# Shaping an antibody Fv against a Roadblock/LAMTOR2 domain

A phenylalanine near the C terminus marks this site on the Roadblock/LAMTOR2 domain-containing protein of a Thorarchaeota archaeon. Its aromatic ring shares the surface with aliphatic side chains and an acidic N-terminal stretch. Every structure and binding outcome here is a prediction from a modeled interface, not a measurement.

Target sequence: MPFDDIDEFEKEFSEGKLKIRIVELENGLLILLSDSEKYRMGHSAAAIPPSHTRPQPTSTGLFSTGPDSVLVRTLAERVADITKQMVMIVAGVQDLNPNTMIELMQLLKNHFVQ

Starting antibody: VH: QVQLQESGPGLVKPSETLSLTCTVSGFSGPNVWNHWVRQAPGKGLEWLGVIGTNGETKYNTPFTSRLTISVDTSKNQFSLKLSSVTAADTAVYYCARVTLLSKYHWGQGTLVTVSS VL: EIVLTQSPDFQSVTPKEKVTITCRASQSVDENLHWYQQKPDQSPKLLIKHADLLLSGIPSRFSGSGSGTDFTLTINSLEAEDAATYYCQQNIGGRLTFGQGTKLEIK

The predicted pose of the binder on its target:
């Protein structure tokens, strides 16, 4: 039986398939992305949701700088904004690009119950 | 794994209040939406209402004057009270829980008959 | 209120045939459309969430498609145990709406 605090699925994107695993923690979400059969470390980001005094989410990147770090940070911020949860994303994806991130943002926006 | 079980009287007299409890076992995560749905004999599924983790409720419009949904988080239970029942309220009543990850869990259903 | 209309209401089908059930929403629900199977005297069983995500343990002959207002549940090669009533369901704004149901029977 699958665990009730873990959701795992695969989705075909215009530039390839990704595996997605979402782990619900007591106070946040851990999201793993992989372009292969196994999950691995990669560009990562942590984000916190907006508050009454700070209307935008904030984030920090881990394990890299540059364009890929910005993409993962943006994804984490968006999910934190949507779910009102602290979010950590670990993207074990070799060629993360803006088109895939747009599709992934839309997928995740629709995935969580609001 | 999450499991839901409805409990309460199977027979209720007209004009009285129908009262049911859903007991949830297993970990569902911190963000859940607890629903009541019913199905009259031979008919489709009818949504009654929901109570979320924060205690906010939403009721299907025909039931807003008669329906109360509540939650007891210490017992991992949520409840239905439907007042002023008539024969039209005879149905199988289901509880269901939806998690933040869009995981849907249903109870087995309990038949409630409204009859003198 | 978002109204879901299924088609057909009833279908009698020969085993091994492909079955298609449609669900039309009165306004866009994006991908927030889910499919259930209900057998007599049983609770509804979720088959597909978010239009096309097949749940674990559901046979691969089931698939879903669509977005916005038009959605389809497909059973590629009908098995006898698939005789049931099928419902689509949406949950926009935390409020649930169900289609009227599609009853499948085996010839």
């Amino acid at each position: 039986m699958p665990f009730d605090d873990i959701d795992e699925f695969e989705k075909e994107f215009s530039e390839g398939k990704l595996k997605i695993r979402i782990v619900e923690l007591e106070n946040g979400l851990l999201i793993l992305l992989s372009d292969s059969e196994k999950y691995r470390m990669g560009h990562s980001a942590a984000a916190i949701p907006p508050s009454h005094t700070r209307p935008q989410p904030t984030s920090t990147g881990l394990f890299s700088t540059g364009p890929d770090s910005v993409l993962v940070r943006t994804l984490a911020e968006r999910v934190a904004d949507i779910t009102k949860q602290m979010v950590m994303i670990v993207a074990g994806v070799q060629d993360l690009n803006p088109n895939t991130m747009i599709e992934l943002m839309q997928l995740l926006k629709n995935h969580f119950v609001q | 794994q999450v499991q839901l079980q409805e409990s309460g009287p199977g027979l209720v007299k007209p004009s009285e209040t129908l009262s049911l409890t859903c007991t949830v076992s297993g970990f569902s995560g911190p963000n859940v939406w607890n629903h009541w749905v019913r199905q009259a004999p031979g008919k489709g599924l009818e949504w009654l209402g929901v109570i979320g983790t924060n205690g906010e409720t939403k009721y299907n419009t025909p039931f807003t004057s008669r329906l109360t949904i509540s939650v007891d988080t210490s017992k991992n239970q949520f409840s239905l009270k439907l007042s002023s029942v008539t024969a039209a309220d005879t149905a199988v009543y289901y509880c269901a829980r939806v998690t933040l990850l869009s995981k849907y869990h249903w109870g087995q259903g309990t038949l409630v008959t409204v009859s003198s | 209120e978002i109204v879901l209309t299924q088609s057909p209401d009833f279908q009698s089908v020969t085993p091994k045939e492909k079955v298609t059930i449609t669900c039309r929403a009165s306004q866009s629900v994006d991908e927030n459309l889910h499919w259930y199977q209900q057998k007599p005297d049983q609770s509804p069983k979720l088959l597909i969430k978010h239009a096309d995500l097949l749940l674990s343990g559901i046979p691969s002959r089931f698939s879903g498609s669509g977005s916005g207002t038009d959605f389809t549940l497909t059973i590629n090669s009908l098995e006898a145990e698939d005789a049931a009533t099928y419902y689509c369901q949406q949950n926009i704004g935390g409020r649930l709406t169900f289609g009227q149901g599609t009853k499948l029977e085996i010839k």

Numbering is sequential along each chain and follows no antibody scheme. Antibody residues are labeled heavy or light, and all others belong to the target.

At the start, CDR-H3 spans the site. Heavy Leu100 and heavy Leu101 rest against the phenylalanine, Phe112, while heavy Lys103 reaches the target's N-terminal backbone. CDR-H1 meets Glu24 and Glu26, and the light chain forms salt bridges with Asp7 and Lys11. Each trial alters the best design so far, called the working design.

## Trial 1: heavy N31I and L101I

With heavy N31I and L101I, the modeled interface is likely better than that of the starting antibody. In CDR-H1, heavy Ile31 gives up the asparagine's hydrogen bond to Glu24 and only grazes the target. In CDR-H3, heavy Ile101 keeps Ile6, Ile22, Glu24 and Phe112 as neighbors, trades Asp7 for Asp5, and adds a backbone hydrogen bond to His111. Branching nearer the backbone may suit this largely nonpolar patch, although neither change is tested alone. Both are carried forward.

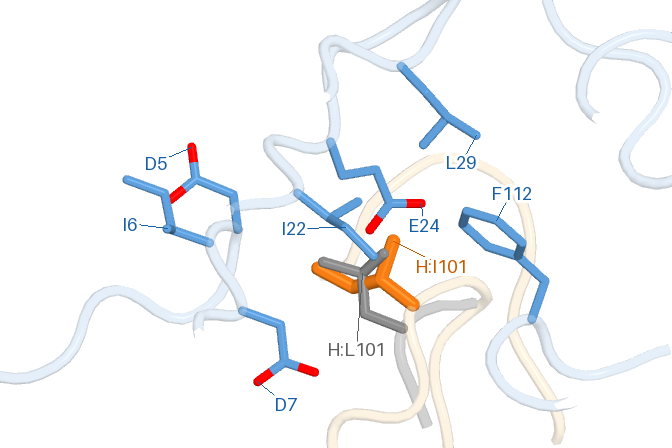
Heavy L101I among target residues including Ile6, Ile22 and Phe112, with the old side chain gray, the new one orange and the target blue. Dashes in these pictures mark polar contacts in a single prediction; some don't hold up in repeat predictions, and the text doesn't count them.

## Trial 2: heavy L100V

After heavy L100V, predicted binding deteriorates. In the working design, this CDR-H3 leucine lies against Leu29, Thr83, Gln85 and Phe112. Valine preserves the backbone hydrogen bond with Val113 but no longer reaches Leu29 or Gln85. Both side chains are nonpolar, so the likely shortfall is length. Leucine stays.

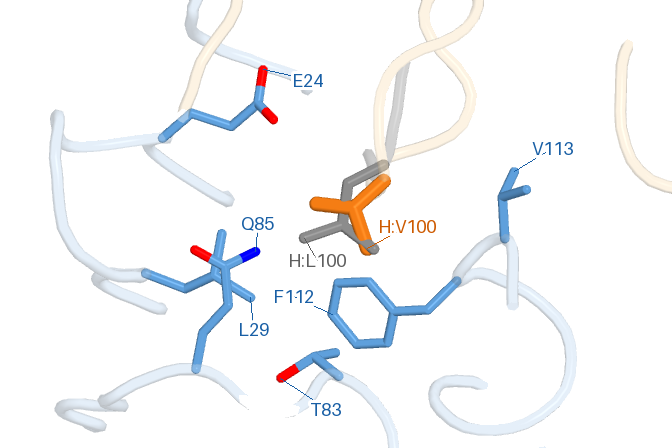
Heavy L100V beside target Leu29, Thr83, Gln85 and Phe112.

## Trial 3: heavy E56N and light L53I

The antibody bearing heavy E56N and light L53I is predicted to hold the target about as well as the working design. Heavy position 56, in CDR-H2, makes no lasting contact with either side chain. In CDR-L2, light Ile53 leans on Phe9 as leucine does, offering the ring a similar hydrocarbon surface. Neither change is kept.

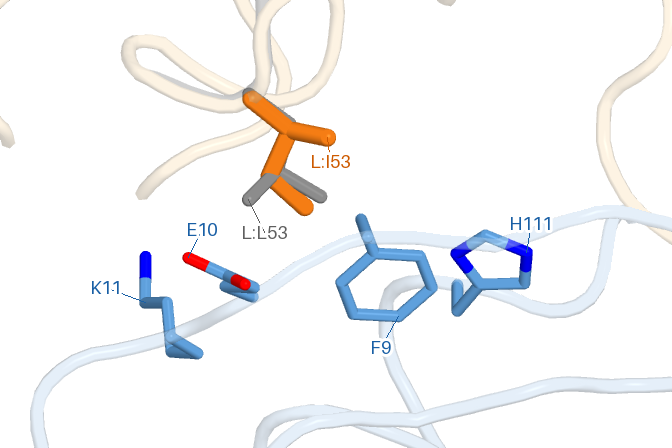
Light L53I near target Phe9, Glu10 and Lys11.

## Trial 4: heavy I31Y and V98I

If heavy I31Y and V98I are introduced, the target is expected to find the antibody an essentially unchanged partner. Heavy Tyr31 settles against Gln85, which isoleucine only brushes, and heavy Ile98 in CDR-H3 retains valine's contact with Val113. There appears to be room for the added bulk but no net reward, and the working design stands.

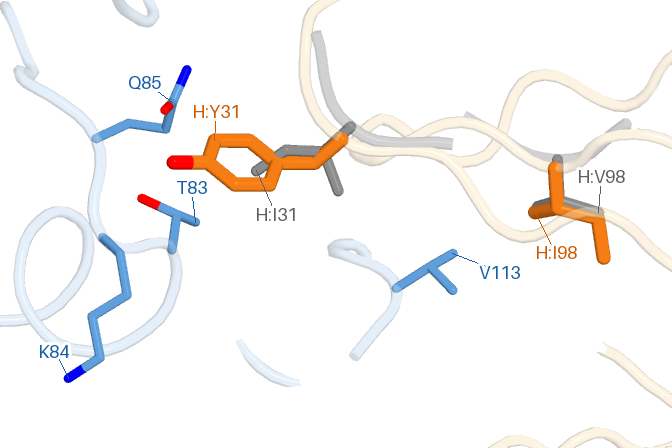
Heavy I31Y and V98I with target Thr83, Gln85 and Val113.

## Trial 5: heavy V98G

Heavy V98G gives a modeled interface that is likely worse than that of the working design. Glycine has no side chain to lay against Val113, and the effect spreads: heavy Trp33 also leaves Val113, heavy Leu100 loses its backbone bond to it, and heavy Ile101 parts from Phe112. Glycine may leave a gap and make CDR-H3 more flexible. Valine is retained.

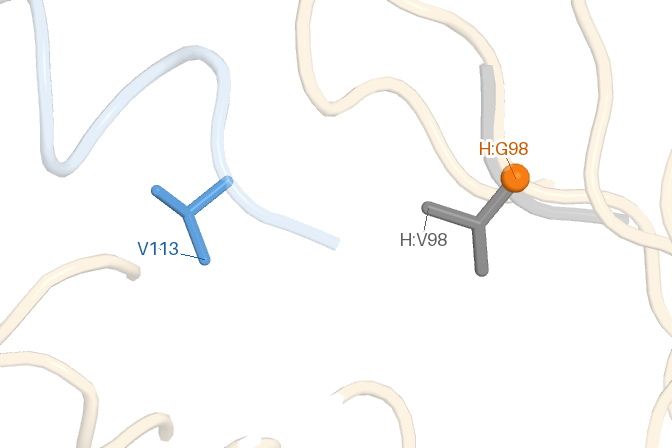
Heavy V98G next to target Val113.

## Trial 6: heavy P30Y

Following heavy P30Y, predicted binding improves. Proline at this CDR-H1 position touches Glu24 and Glu26. Tyrosine covers both, adds Leu25 and forms a backbone hydrogen bond to Glu24, as does the neighboring heavy Ile31. Replacing proline frees a backbone NH and here supplies a broad ring, either of which may help the loop fit this strand and the turn beyond it. The change is carried forward, although heavy Val2 and heavy His105 lose contacts with Asp4.

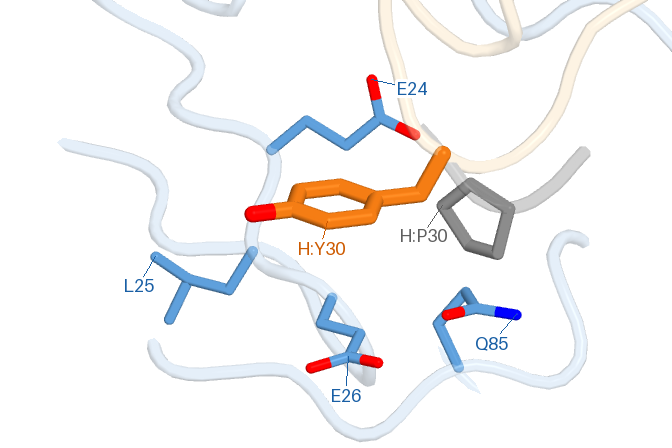
Heavy P30Y alongside target Glu24, Leu25 and Glu26.

## Trial 7: light N32Y

The antibody carrying light N32Y is predicted to stick less well than the working design. Asparagine at this CDR-L1 position only skims Asn110, whereas tyrosine presses against it and forms a hydrogen bond. Elsewhere, however, heavy Lys103 loses its bond to the Phe3 backbone. Accommodating the ring may shift the antibody enough to cost more than the local gain. The change is dropped.

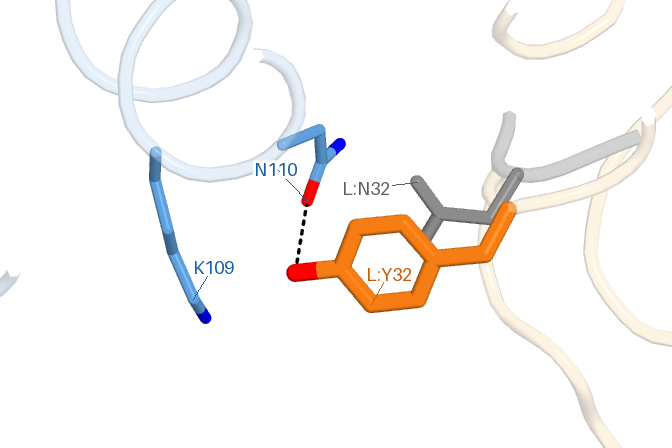
Light N32Y near target Lys109 and Asn110.

## Trial 8: heavy F27K and V98F

With heavy F27K and V98F built in, the antibody is expected to be about as tight a partner as before. In CDR-H1, heavy Lys27 gives up the ring's contact with Asp5 and scarcely reaches Asp4. Heavy Phe98 leaves Val113 for a glancing touch on Gln114, and the same three neighboring contacts vanish as with glycine. This time, new bonds may compensate: backbone hydrogen bonds from heavy Val2 to Asp4 and heavy Thr99 to Gln114, and a salt bridge from heavy Lys103 to Asp7. Neither change is adopted.

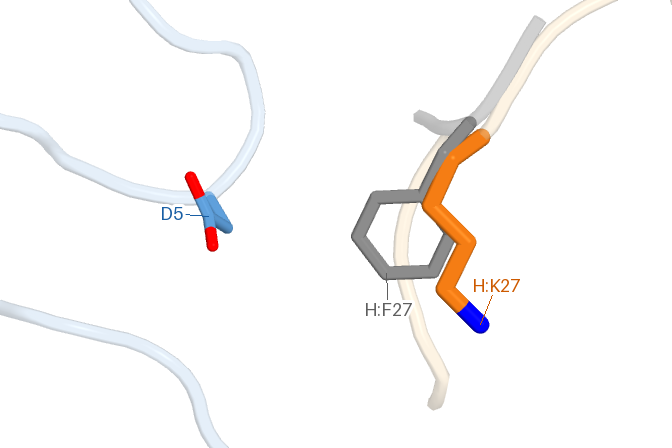
Heavy F27K beside target Asp5.

## Trial 9: heavy Y30T and I101Y

For heavy Y30T with I101Y, the computed interface is likely far worse than that of the working design. The variant cannot be placed reliably on the target, so its contacts are unknown. Threonine may cover Glu24 through Glu26 poorly, and tyrosine may be too large for the isoleucine's place between Ile6, Ile22 and Phe112. The two effects cannot be separated, and both changes are discarded.

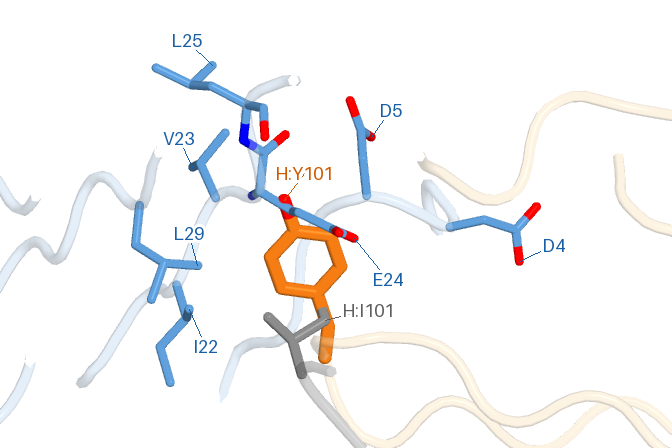
Heavy I101Y, laid onto the earlier design's pose, near target Asp5, Ile22, Glu24 and Leu29.

## Trial 10: light K49S

Predicted binding weakens after light K49S. This framework lysine forms a salt bridge with Asp7, while the short, neutral serine makes no stable contact. Heavy Ile31 also loses its packing with Gln85, and heavy Ser102 its packing with His111. The lost charge pair is the simplest explanation, and it suggests that framework residues can matter alongside the loops. Lysine stays.

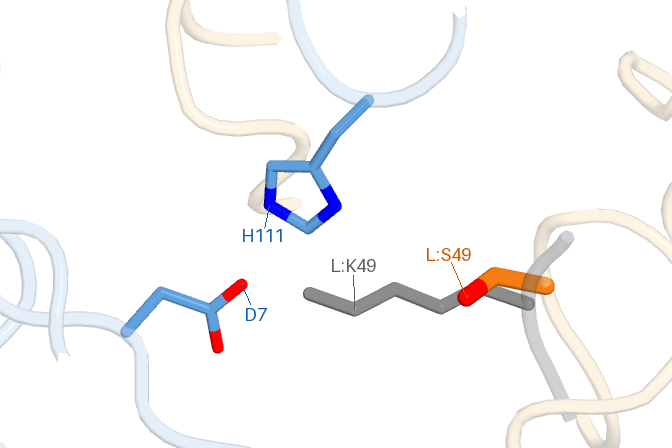
Light K49S with target Asp7 and His111.

## Trial 11: heavy G29F and light H50N

Bearing heavy G29F and light H50N, the antibody is predicted to grip the target less well than the working design. In CDR-H1, heavy Phe29 reaches Asp4, Asp5 and Glu24, where glycine hardly meets Glu24, but heavy Tyr30 loses its hold on Glu24 and Leu25. In CDR-L2, light Asn50 rests on Asn110 without histidine's bond to that backbone or its contact with His111. Either a displaced tyrosine or the missing histidine could be responsible. Neither change is kept.

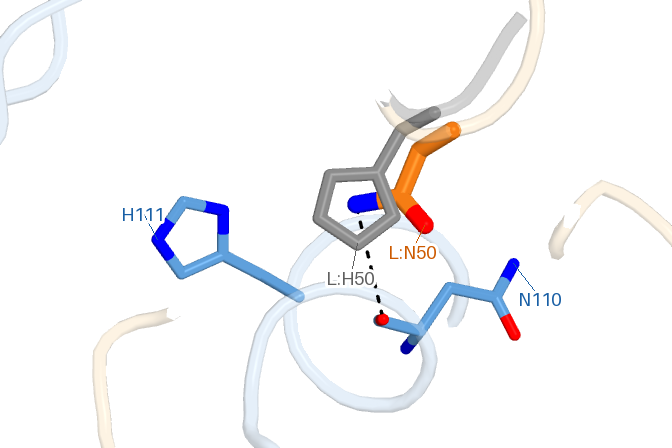
Light H50N beside target Asn110 and His111.

## Trial 12: heavy Y30A and I101V

If heavy Y30A and I101V are made, the target is expected to find a far looser partner. Heavy Ala30 only brushes Glu24 and Glu26, and both backbone bonds gained with tyrosine disappear. Alanine also has a backbone NH, so removing proline is apparently not enough to secure them. Heavy Val101 keeps Ile22, Glu24 and the His111 bond but loses Asp5, Ile6 and Phe112. Reduced packing at both positions probably contributes, and the pair is rejected.

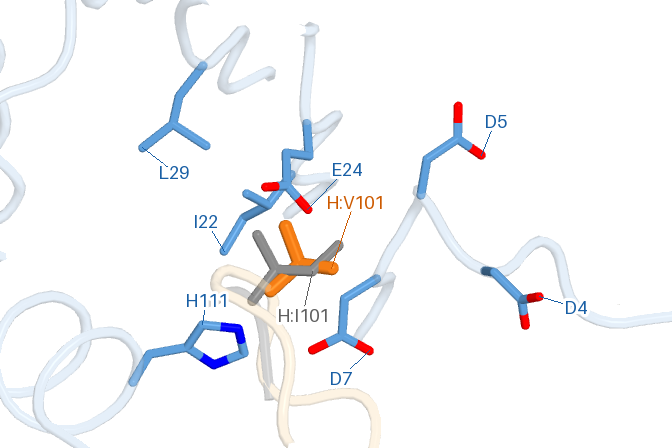
Heavy I101V among target Asp5, Ile22, Glu24 and His111.

## Trial 13: heavy K103N and light D30N

With heavy K103N and light D30N, the modeled interface is likely much poorer than that of the working design. Heavy Lys103 bonds to the backbone of Phe3 and Ile6 and lies along Asp4 and Asp7. Asparagine bonds to the backbone of Asp4 and Ile6 but lacks that packing and brings no positive charge to this acidic stretch. Light position 30, in CDR-L1, stays at the fringe of Asn110, so the lysine is the likelier cause, though unproven. Both changes are dropped.

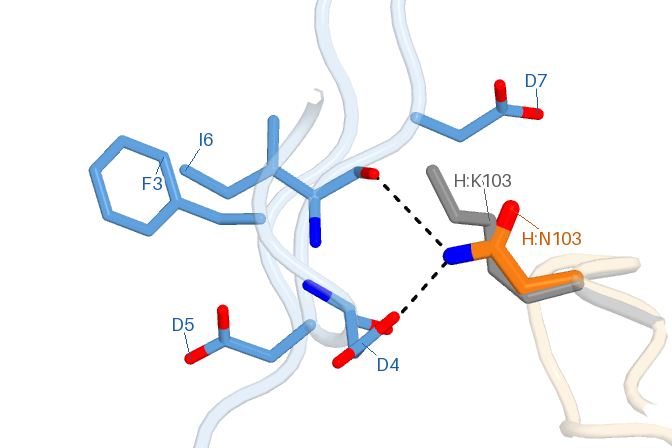
Heavy K103N against the target stretch from Phe3 to Asp7.

## Trial 14: heavy S102R

Computed binding declines after heavy S102R. The CDR-H3 serine touches His111 and bonds to its backbone. Arginine extends the bonding to the Phe112 and Val113 backbone and reaches Gln114. Meanwhile, heavy Trp33 and heavy Val98 leave Val113, and heavy Phe27 leaves Asp5. These losses, or the cost of confining a long charged side chain, may outweigh the new bonds. Serine remains.

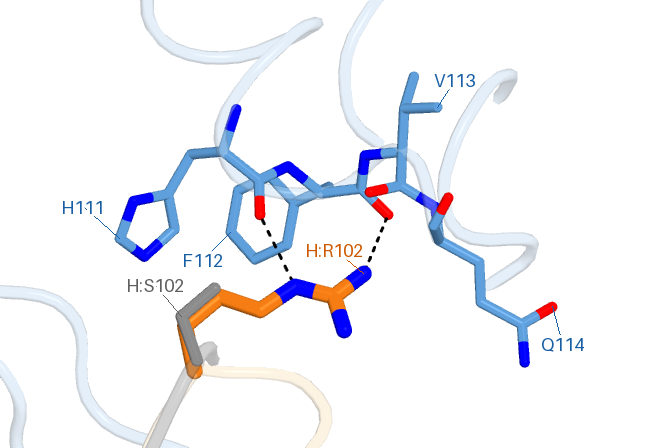
Heavy S102R with target His111, Phe112, Val113 and Gln114.

## Trial 15: light D30H and H50Y

The antibody with light D30H and H50Y is predicted to stick far less well than the working design. Light His30 loses a marginal contact with Asn110. Light Tyr50 touches both Asn110 and His111 and bonds to the backbone of each, more than histidine does, while heavy Ser102 loses its packing with His111. Crowding is possible, but the contacts do not explain so large a decline. Neither change is retained.

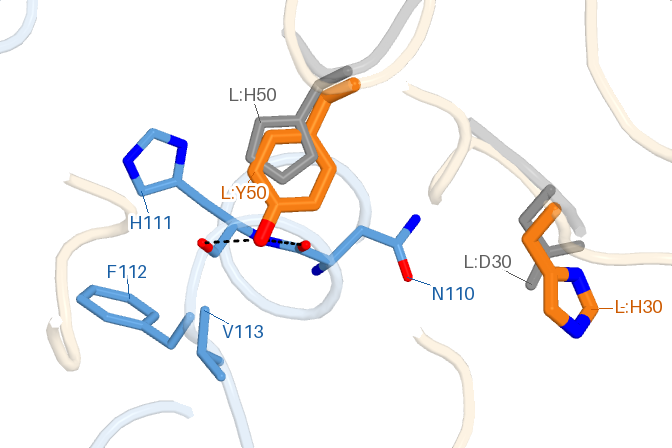
Light H50Y and D30H near target Asn110, His111 and Phe112.

## Trial 16: heavy G29F and I101N

Engineering in heavy G29F and I101N is expected to make the antibody a much looser partner. No dependable bound structure emerges, so any explanation rests on chemistry. Asparagine would put a polar amide among Ile6, Ile22 and Phe112, whose side chains cannot replace its hydrogen bonds to water. Heavy Phe29 may also disturb CDR-H1, as suspected in trial 11. The working design stands.

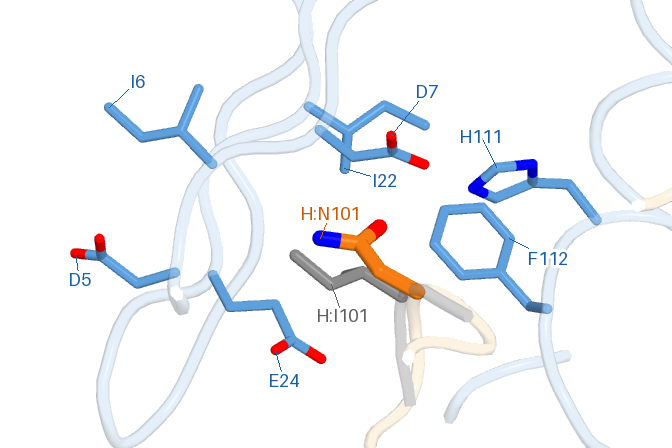
Heavy I101N among target Ile6, Ile22, Glu24 and Phe112.

## Trial 17: heavy V32T and W33F

Heavy V32T and W33F yield a modeled interface likely equal to that of the working design. In CDR-H1, heavy position 32 has no persistent contact before or after. Heavy Phe33 meets Val113 and Gln114 as tryptophan does, suggesting that a smaller aromatic ring suffices. The changes are not carried forward.

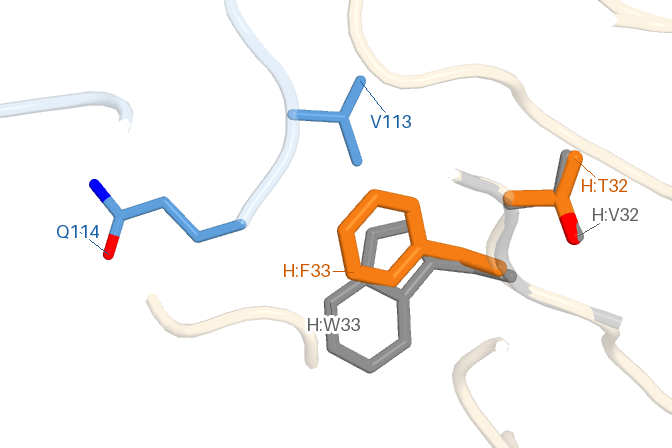
Heavy W33F and V32T with target Val113 and Gln114.

## Trial 18: heavy G52D and light L53I

After heavy G52D and light L53I, predicted binding improves. Heavy position 52, in CDR-H2, makes no lasting contact as glycine or aspartate, and light Ile53 keeps the contact with Phe9. The differences lie elsewhere: heavy Val98 now rests on Gln114 and heavy Ser102 bonds to it, while heavy positions 33, 98 and 100 release Val113. Light L53I brings no evident gain in trial 3, hinting at an indirect effect of the aspartate, but neither change is isolated and the contacts give no clear cause. Both are kept.

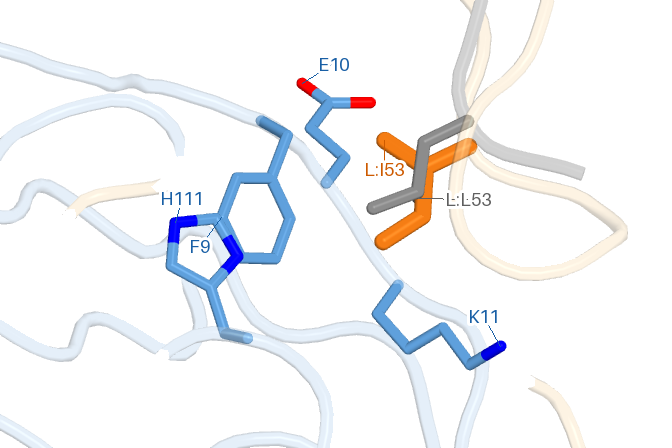
Light L53I beside target Phe9, Lys11 and His111.

## The resulting design

The best design overall combines heavy P30Y, N31I, G52D and L101I with light L53I. It is predicted to bind far better than the starting antibody, and its interface is modeled with confidence.

Final sequence: VH: QVQLQESGPGLVKPSETLSLTCTVSGFSGYIVWNHWVRQAPGKGLEWLGVIDTNGETKYNTPFTSRLTISVDTSKNQFSLKLSSVTAADTAVYYCARVTLISKYHWGQGTLVTVSS VL: EIVLTQSPDFQSVTPKEKVTITCRASQSVDENLHWYQQKPDQSPKLLIKHADILLSGIPSRFSGSGSGTDFTLTINSLEAEDAATYYCQQNIGGRLTFGQGTKLEIK

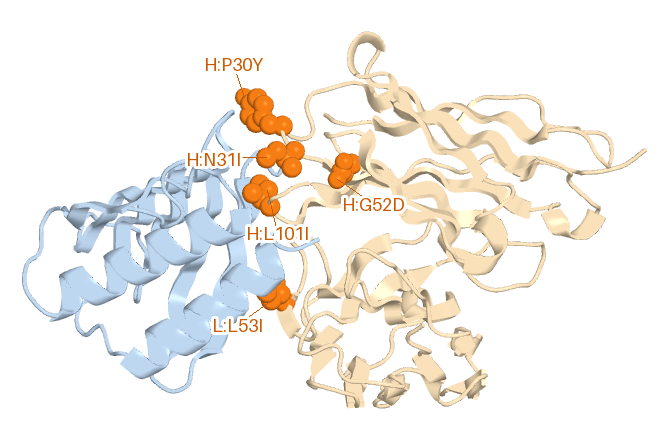
The whole final complex, with the target pale blue, the antibody pale orange and the side chains that differ from the start as orange spheres.

## What this target wants from a binder

The predictions favor a closely fitted aliphatic center, with heavy Leu100 against Leu29 and Phe112 and heavy Ile101 against Ile6 and Ile22. Beside it, they favor a broad ring, heavy Tyr30, over Glu24 through Glu26. The acidic stretch around Asp4 and Asp7 is best met by long, positive side chains at heavy 103 and light 49, while the small heavy Ser102 and the compact ring of light His50 suit the backbone of His111 and Asn110.

Heavy positions 31, 33 and 98 appear more tolerant, short of glycine at the last of these. Heavy Asp52 and light Ile53 are favored as a pair.

The predictions argue against shortening heavy Leu100, removing either lysine, or placing arginine at heavy 102 or tyrosine at light 32. On the weaker evidence of paired changes, they also discourage smaller, polar or aromatic residues at heavy 101, small ones at heavy 30, phenylalanine at heavy 29, and asparagine or tyrosine at light 50. Extra contacts at one position must be weighed against those displaced across the rest of the interface.